The target is Chondroitin proteoglycan 4 domain-containing protein, from Rhabditida.

Target sequence: MVRQCGCGEVEGCLGGAHAGFLQCADQCQNHVAAMGASYPALRQCMVQKEAAIGAVANCQKGRLANSCSRGGGGMVQKRYPETLKLAAFTEVNQILQRSGIQAEAKAFISVGKKFATCVMKCMDRGSAGACFKKLGCGLDLPPDSVLVQSTKQCAISSGFNTAGVRQLCNCVAGSGVRNLAPLCNRIVIS

Starting minibinder: QDFLYDLFYKGVGLGFVAGPPLPPFGPVLYLIVFQGEEDEGEDDDEFEEAAEEFFDDLEDFINN

This is the structural model for those sequences.
Amino acid sequence: MVRQCGCGEVEGCLGGAHAGFLQCADQCQNHVAAMGASYPALRQCMVQKEAAIGAVANCQKGRLANSCSRGGGGMVQKRYPETLKLAAFTEVNQILQRSGIQAEAKAFISVGKKFATCVMKCMDRGSAGACFKKLGCGLDLPPDSVLVQSTKQCAISSGFNTAGVRQLCNCVAGSGVRNLAPLCNRIVIS
Amino acid sequence: QDFLYDLFYKGVGLGFVAGPPLPPFGPVLYLIVFQGEEDEGEDDDEFEEAAEEFFDDLEDFINN
Repeated sequence: MVRQCGCGEVEGCLGGAHAGFLQCADQCQNHVAAMGASYPALRQCMVQKEAAIGAVANCQKGRLANSCSRGGGGMVQKRYPETLKLAAFTEVNQILQRSGIQAEAKAFISVGKKFATCVMKCMDRGSAGACFKKLGCGLDLPPDSVLVQSTKQCAISSGFNTAGVRQLCNCVAGSGVRNLAPLCNRIVIS
Repeated sequence: QDFLYDLFYKGVGLGFVAGPPLPPFGPVLYLIVFQGEEDEGEDDDEFEEAAEEFFDDLEDFINN
């Protein structure tokens, strides 16, 4: 058990302006050639999904509005990243298995992980993660499997359903990641 | 923008760059990396190492 984080104190961990997803992708574009992609074409795929990304964030914010305390917060369960990782990996793998694309997805992660890591590092500028850890508090979150399912439903309702993800897959394939093209219509999210 | 919006926005961005089927899981994946470092002060090398390990672990899990 740990104390529940105050909303004000976690908000204090936000640096000034945060880096946007596209701003960070631009800074990391030198990693995109290893994926076989043209960055201008890949960037257009990202631009097309920018509004959907914001909608997912708003959906989750609404569902988890009480995860931090606005006053009089109590104790919450300490959360362990490894149990959340297992729950998330299990759900991702089930989707890939149902779609019959596990090997293809693994190959894409292998060639894309330098780009993904670079973008993630850029988006975490200002060290908000380290700041949050130093607070020594926890958020009031649902159990791991419920959190994973809630996140999936927000994404689906915001346009990352089967049709939206297939469209994204075809867009990425068209940017030069040609190995994706034959598998895009096999993806099933729901 | 408040902390929760910023947290989940970064998470969806992560899921998006991790691959086409992963945007639905981005916020959860980001929480895993965001909360995974414990013993040392922040620096970019430790966060990058955690992120790379995360993708390596996902690759290994997919075959099982």

Every structure here, and every gain, loss or tie, is a computational estimate rather than a measurement.

Step 1, G13A/Q35E/E42L, performs about level with the starting design. Ala13, in the binder's first helix, settles against the target's Phe21 and Met123. However, Glu35 loses the glutamine's contact with target Phe132, and Leu42 gives up a salt bridge to target Lys134. These effects may cancel, and the starting design remains the current lead.

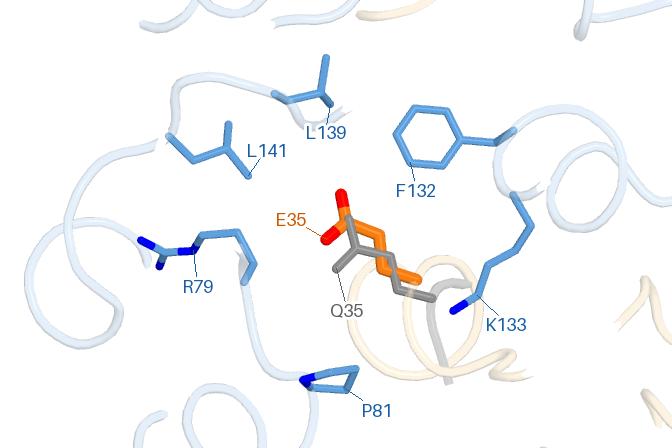
Q35E near target Pro81, Phe132 and Lys133, with the old side chain gray, the new one orange and target residues blue. Throughout, dashed lines are the polar contacts of just the one model drawn; the text follows the consensus of the predictions, so the two can differ.

Step 2, G36K/E37R/A51I, outperforms the start in silico. Lys36, at the end of the binder's second helix, forms a salt bridge with target Glu82, despite the like charge of nearby Lys85. In the following loop, Arg37 trades a backbone hydrogen bond to target Lys133 for a hydrogen bond to Ser127. In the third helix, Ile51 reaches target Thr117 and Lys121 as well as Met120, which alanine already touched. Any of these could contribute, and all three carry forward.

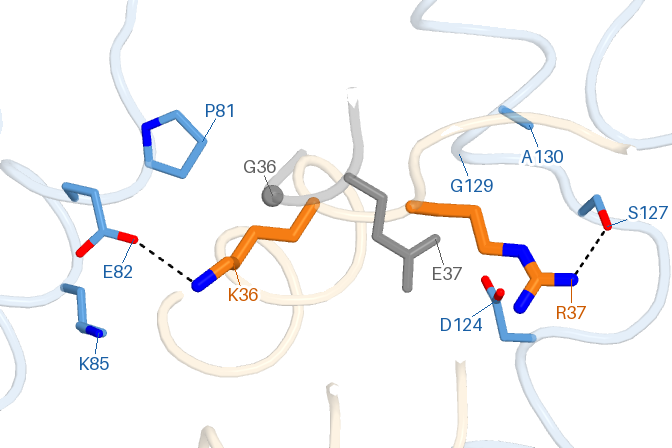
G36K and E37R with target Glu82, Lys85, Ser127 and Ala130.

Step 3, L31A, makes little difference. Shortening this second-helix side chain removes its contact with target Leu84, which suggests that the contact is dispensable. The current lead keeps leucine.

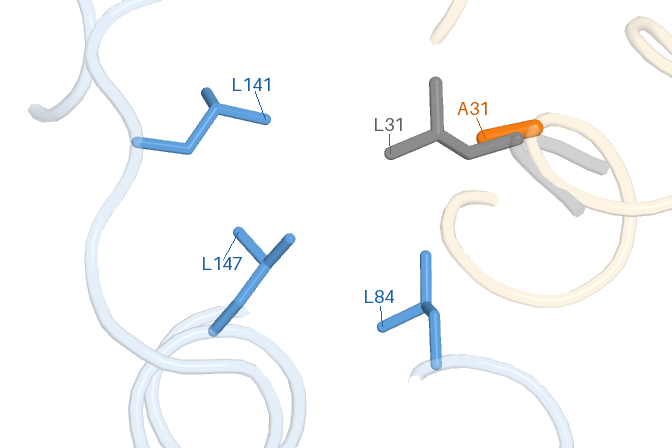
L31A beside target Leu84, Leu141 and Leu147.

With A18V in step 4, the modelled interface improves. Alanine, at the end of the first helix, only grazed the target's Phe108 and Ile109, whereas valine rests against Ile109. Its branched side chain plausibly fills spare hydrophobic space. This variant becomes the current lead.

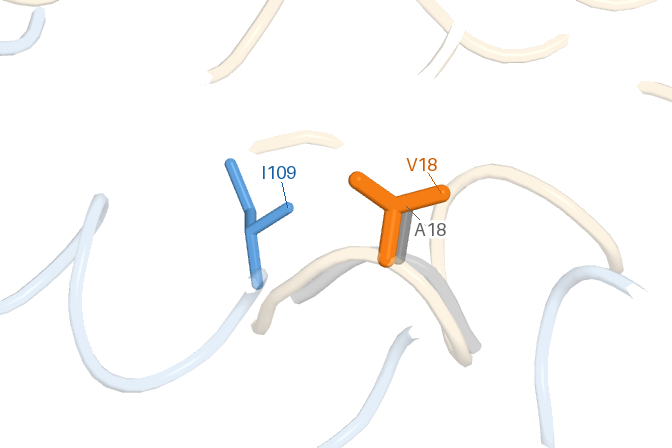
A18V next to target Ile109.

Step 5 combines D2R/F34S/Q35V, and the modelled interface deteriorates sharply. Arg2 turns a like-charge pairing with target Glu11 into a salt bridge, and Val35 maintains the contact with target Pro81. Ser34, though, cannot cover the target's Ala128, Gly129 and Phe132 as phenylalanine did. Losing that ring is the likeliest cause, although it is not tested alone.

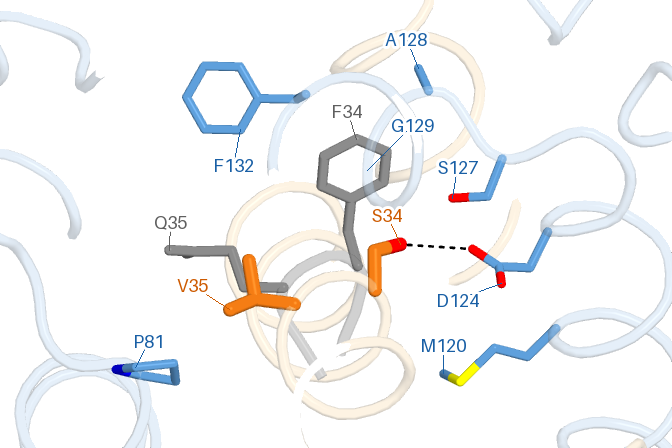
F34S and Q35V with target Pro81, Ala128, Gly129 and Phe132.

In step 6, F25Y/P27D/L58I underperforms the current lead in silico by a wide margin. In the second helix, Tyr25 adds a hydrogen bond to target Glu91, and Asp27 bonds to target Gln60 and Thr151. Ile58 keeps the leucine's partners. Polar groups must shed water to enter an interface, and the new bonds may not repay that cost, particularly for a charged aspartate.

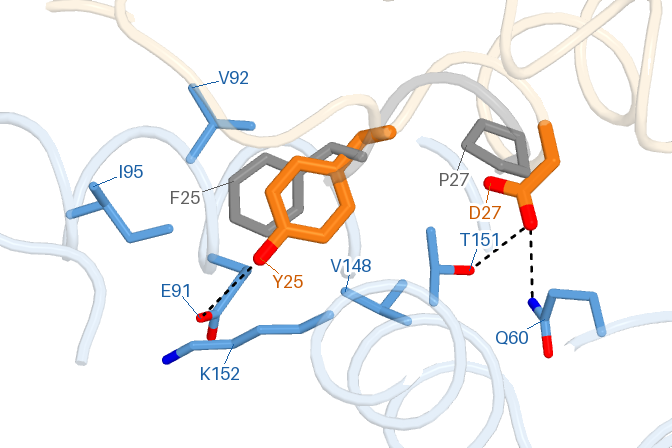
F25Y and P27D among target Gln60, Glu91, Val92 and Thr151.

Step 7, F8Y/E48S/F55W, also underperforms computationally. Tyr8 meets the same target residues as phenylalanine (Ala57, Gln60 and Leu64), while Trp55 extends to target Met120. Ser48 reduces a salt bridge with target Lys121 to a hydrogen bond. The lost charge pairing could be responsible, as could a poorer fit of either enlarged aromatic.

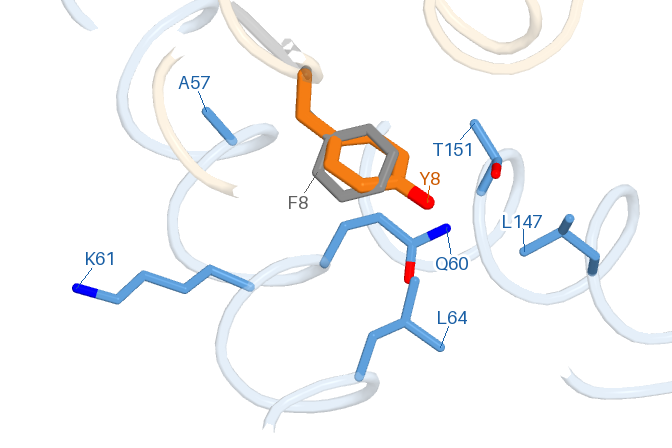
F8Y against target Ala57, Gln60 and Leu64.

G19Y is step 8, and the modelled interface deteriorates. Tyrosine adds packing against target Ala105 and Phe108, but it occupies the tight turn between the binder's first two helices. That turn may need glycine's flexibility or small size, and the current lead retains it.

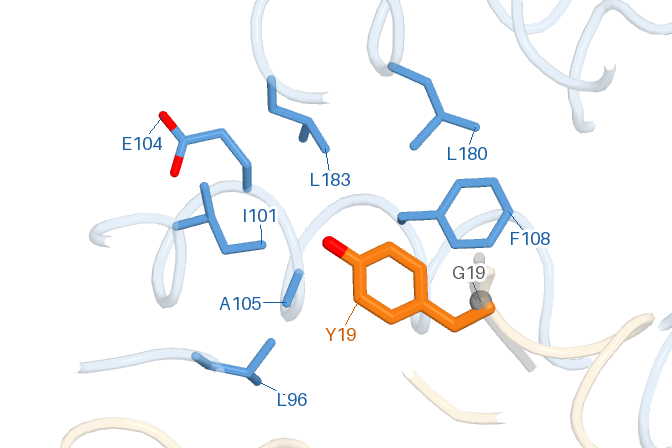
G19Y near target Ala105 and Phe108.

Step 9, D2N, leaves the modelled interface essentially unchanged. Asparagine preserves the backbone hydrogen bond to target Glu11 while removing the like charge beside it. That repulsion apparently costs little, and the binder keeps Asp2.

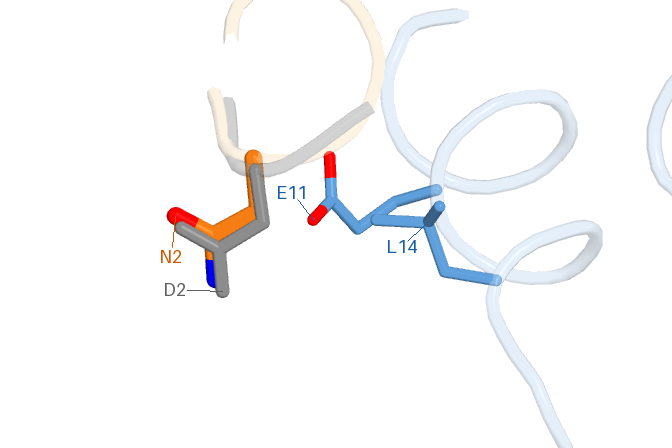
D2N beside target Glu11 and Leu14.

Step 10, L4I/F16R/I62A, underperforms in silico. The binder's Phe16 sat in a hydrophobic pocket lined by target Phe21, Leu42, Cys45, Met46 and Leu168. Arginine finds a salt bridge with target Glu50, but leaves Leu42 and Cys45 and brings charge to an oily site. Near the binder's tail, Ala62 loses most of the packing on target Leu96, Gln102 and Lys106. Either change could hurt, whereas Ile4 keeps its predecessor's contacts.

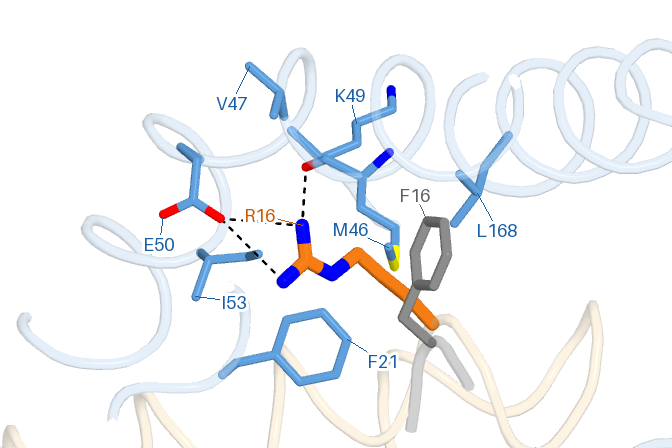
F16R among target Phe21, Met46, Glu50 and Leu168.

With P23V in step 11, the modelled interface improves greatly. Both side chains touch target Phe160, so the direct contact does not explain the gain. Valine restores a backbone NH in the proline-rich start of the second helix, which might let the binder seat differently. Consistent with that, distant contacts shift: binder Phe3 reaches target Cys68 and binder Val17 reaches target Val119, while some others lapse. Val23 joins the current lead.

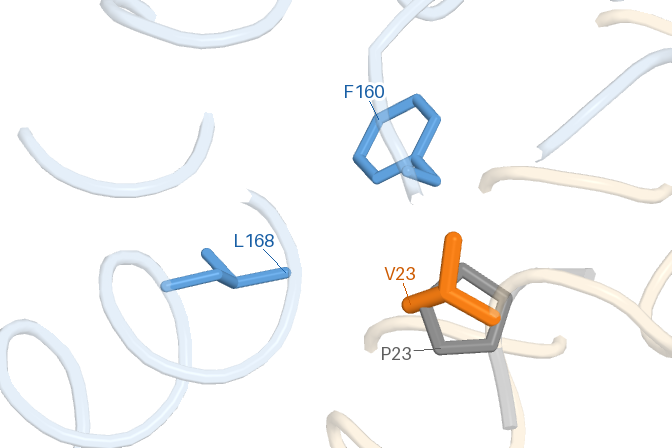
P23V with target Phe160 and Leu168.

Step 12, L31I, underperforms this new lead in silico. Isoleucine sits more firmly on target Leu84, yet the contacts just gained with target Cys68 and Val119 disappear. A side chain that branches close to the backbone may suit this part of the helix less well than leucine or alanine.

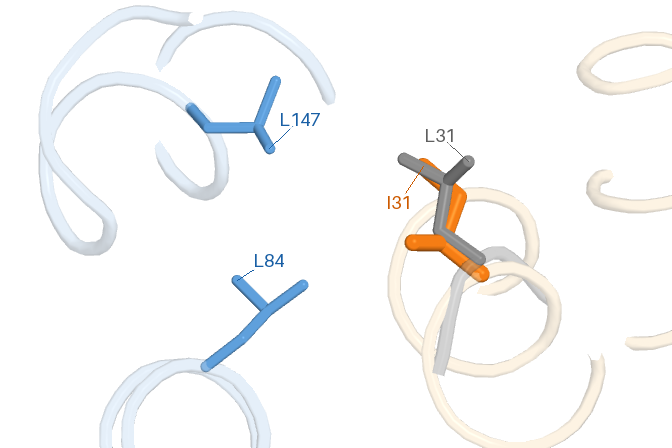
L31I beside target Leu84 and Leu147.

The mutation in step 13 is D45Y, and the modelled interface deteriorates. Neither residue at this third-helix position makes lasting contact with the target, so there is no direct explanation. The binder keeps Asp45.

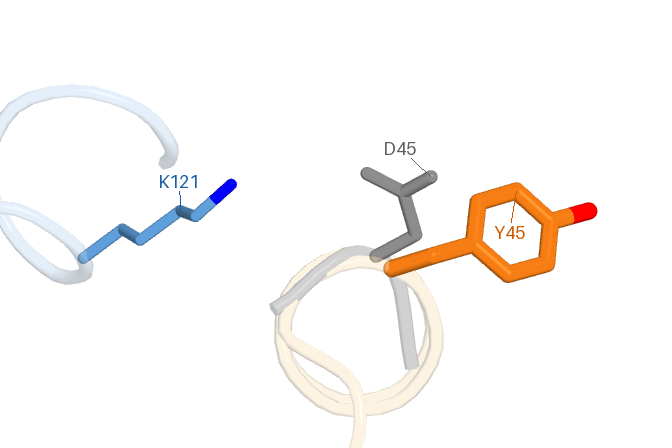
D45Y shown with target Lys121.

Step 14, P21I/E40L/I62P, underperforms the current lead computationally. Ile21 picks up target Ile95 and Leu96 but leaves Phe108, and loop position 40 stays peripheral. Pro62 touches target Asn93, surrendering the isoleucine's packing and its backbone hydrogen bond to target Lys106. This echoes step 10, although neither step isolates position 62.

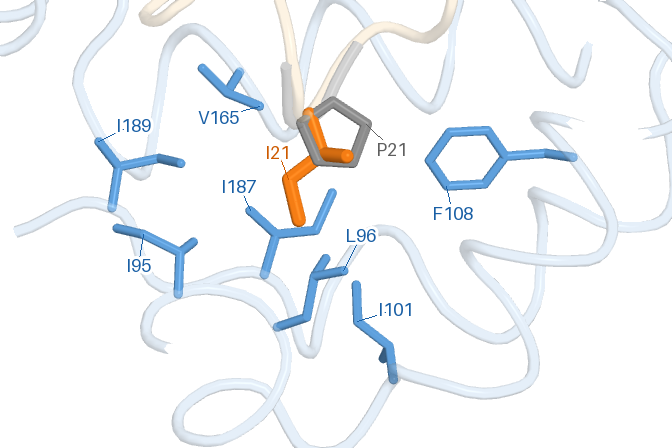
P21I among target Ile95, Leu96, Ile101, Phe108 and Ile187.

Under F47L/E48F/D57Q, step 15, the modelled interface deteriorates. Along the third helix, Leu47 largely loses the ring's contact with target Lys121 and Asp124. Phe48 replaces a salt bridge to target Lys121 with packing, and Gln57 replaces one to target Lys85 with a hydrogen bond. Together with step 7, this suggests that these lysines prefer acidic partners.

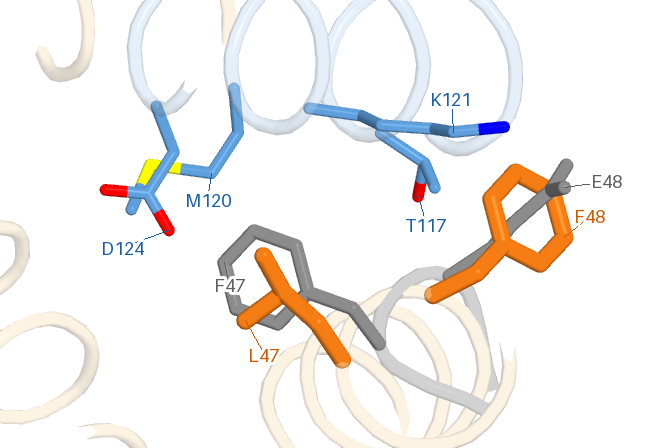
F47L and E48F near target Thr117, Lys121 and Asp124.

Step 16, F16I, roughly ties with the current lead. Isoleucine keeps target Met46 and Leu168 and adds Ile53, while letting go of Phe21, Leu42 and Cys45. The pocket seems to accept a hydrophobic side chain without a ring, but with no clear gain the binder's Phe16 stays.

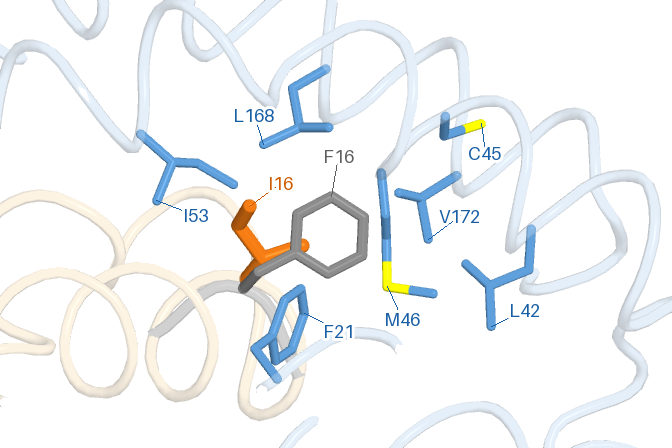
F16I among target Phe21, Met46, Ile53 and Leu168.

Step 17, N63P, is about neutral. Proline exchanges backbone hydrogen bonds to target Asn93 and Gln102 for packing against Gln102. This position at the binder's tip appears tolerant, and the mutation is not carried forward.

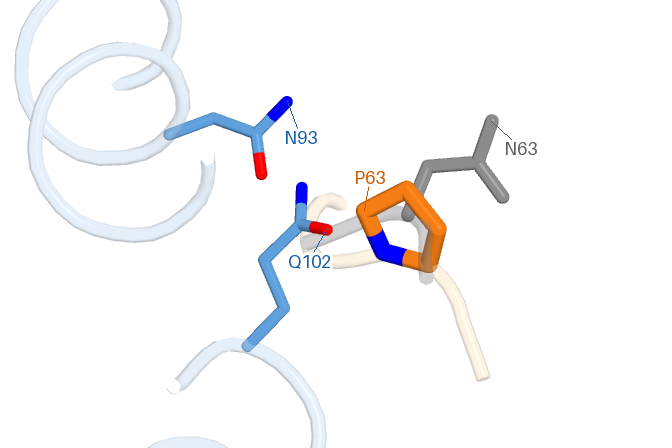
N63P beside target Asn93 and Gln102.

The best design overall is the one from step 11, carrying A18V/P23V/G36K/E37R/A51I. It far outperforms the start in silico, and its interface is predicted with confidence.

Final sequence: QDFLYDLFYKGVGLGFVVGPPLVPFGPVLYLIVFQKREDEGEDDDEFEEAIEEFFDDLEDFINN

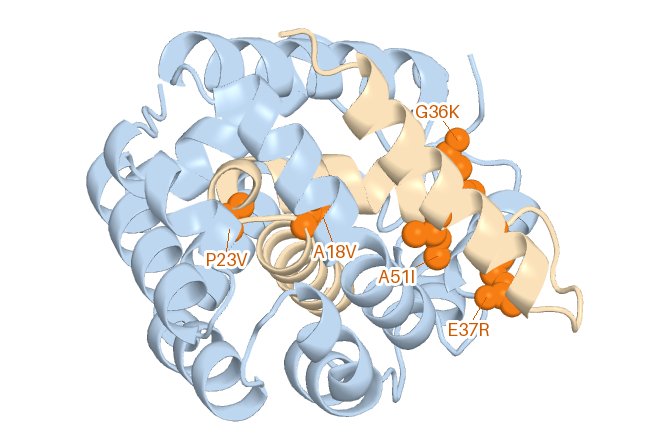
The final complex, with the target pale blue, the binder pale orange and side chains that differ from the start as orange spheres.

For this target, the predictions favor a broad hydrophobic interface spread over all three binder helices. The clearest preferences are for valine at binder positions 18 and 23, facing target Ile109 and Phe160. Position 16 accepts phenylalanine or isoleucine. Grouped mutations suggest, less firmly, keeping the binder's Phe25, Pro27, Phe34 and Ile62 as nonpolar anchors.

Around that core, the models favor complementary charges, with binder Glu48 and Asp57 facing target Lys121 and Lys85. The binder's Lys36, Arg37 and Ile51 are favored as a set. The predictions argue against tyrosine in place of binder Gly19 or Asp45, and against isoleucine at position 31. More tentatively, they warn against cutting the anchors down to small side chains or putting charge at positions 16 and 27, even when it brings a new hydrogen bond or salt bridge.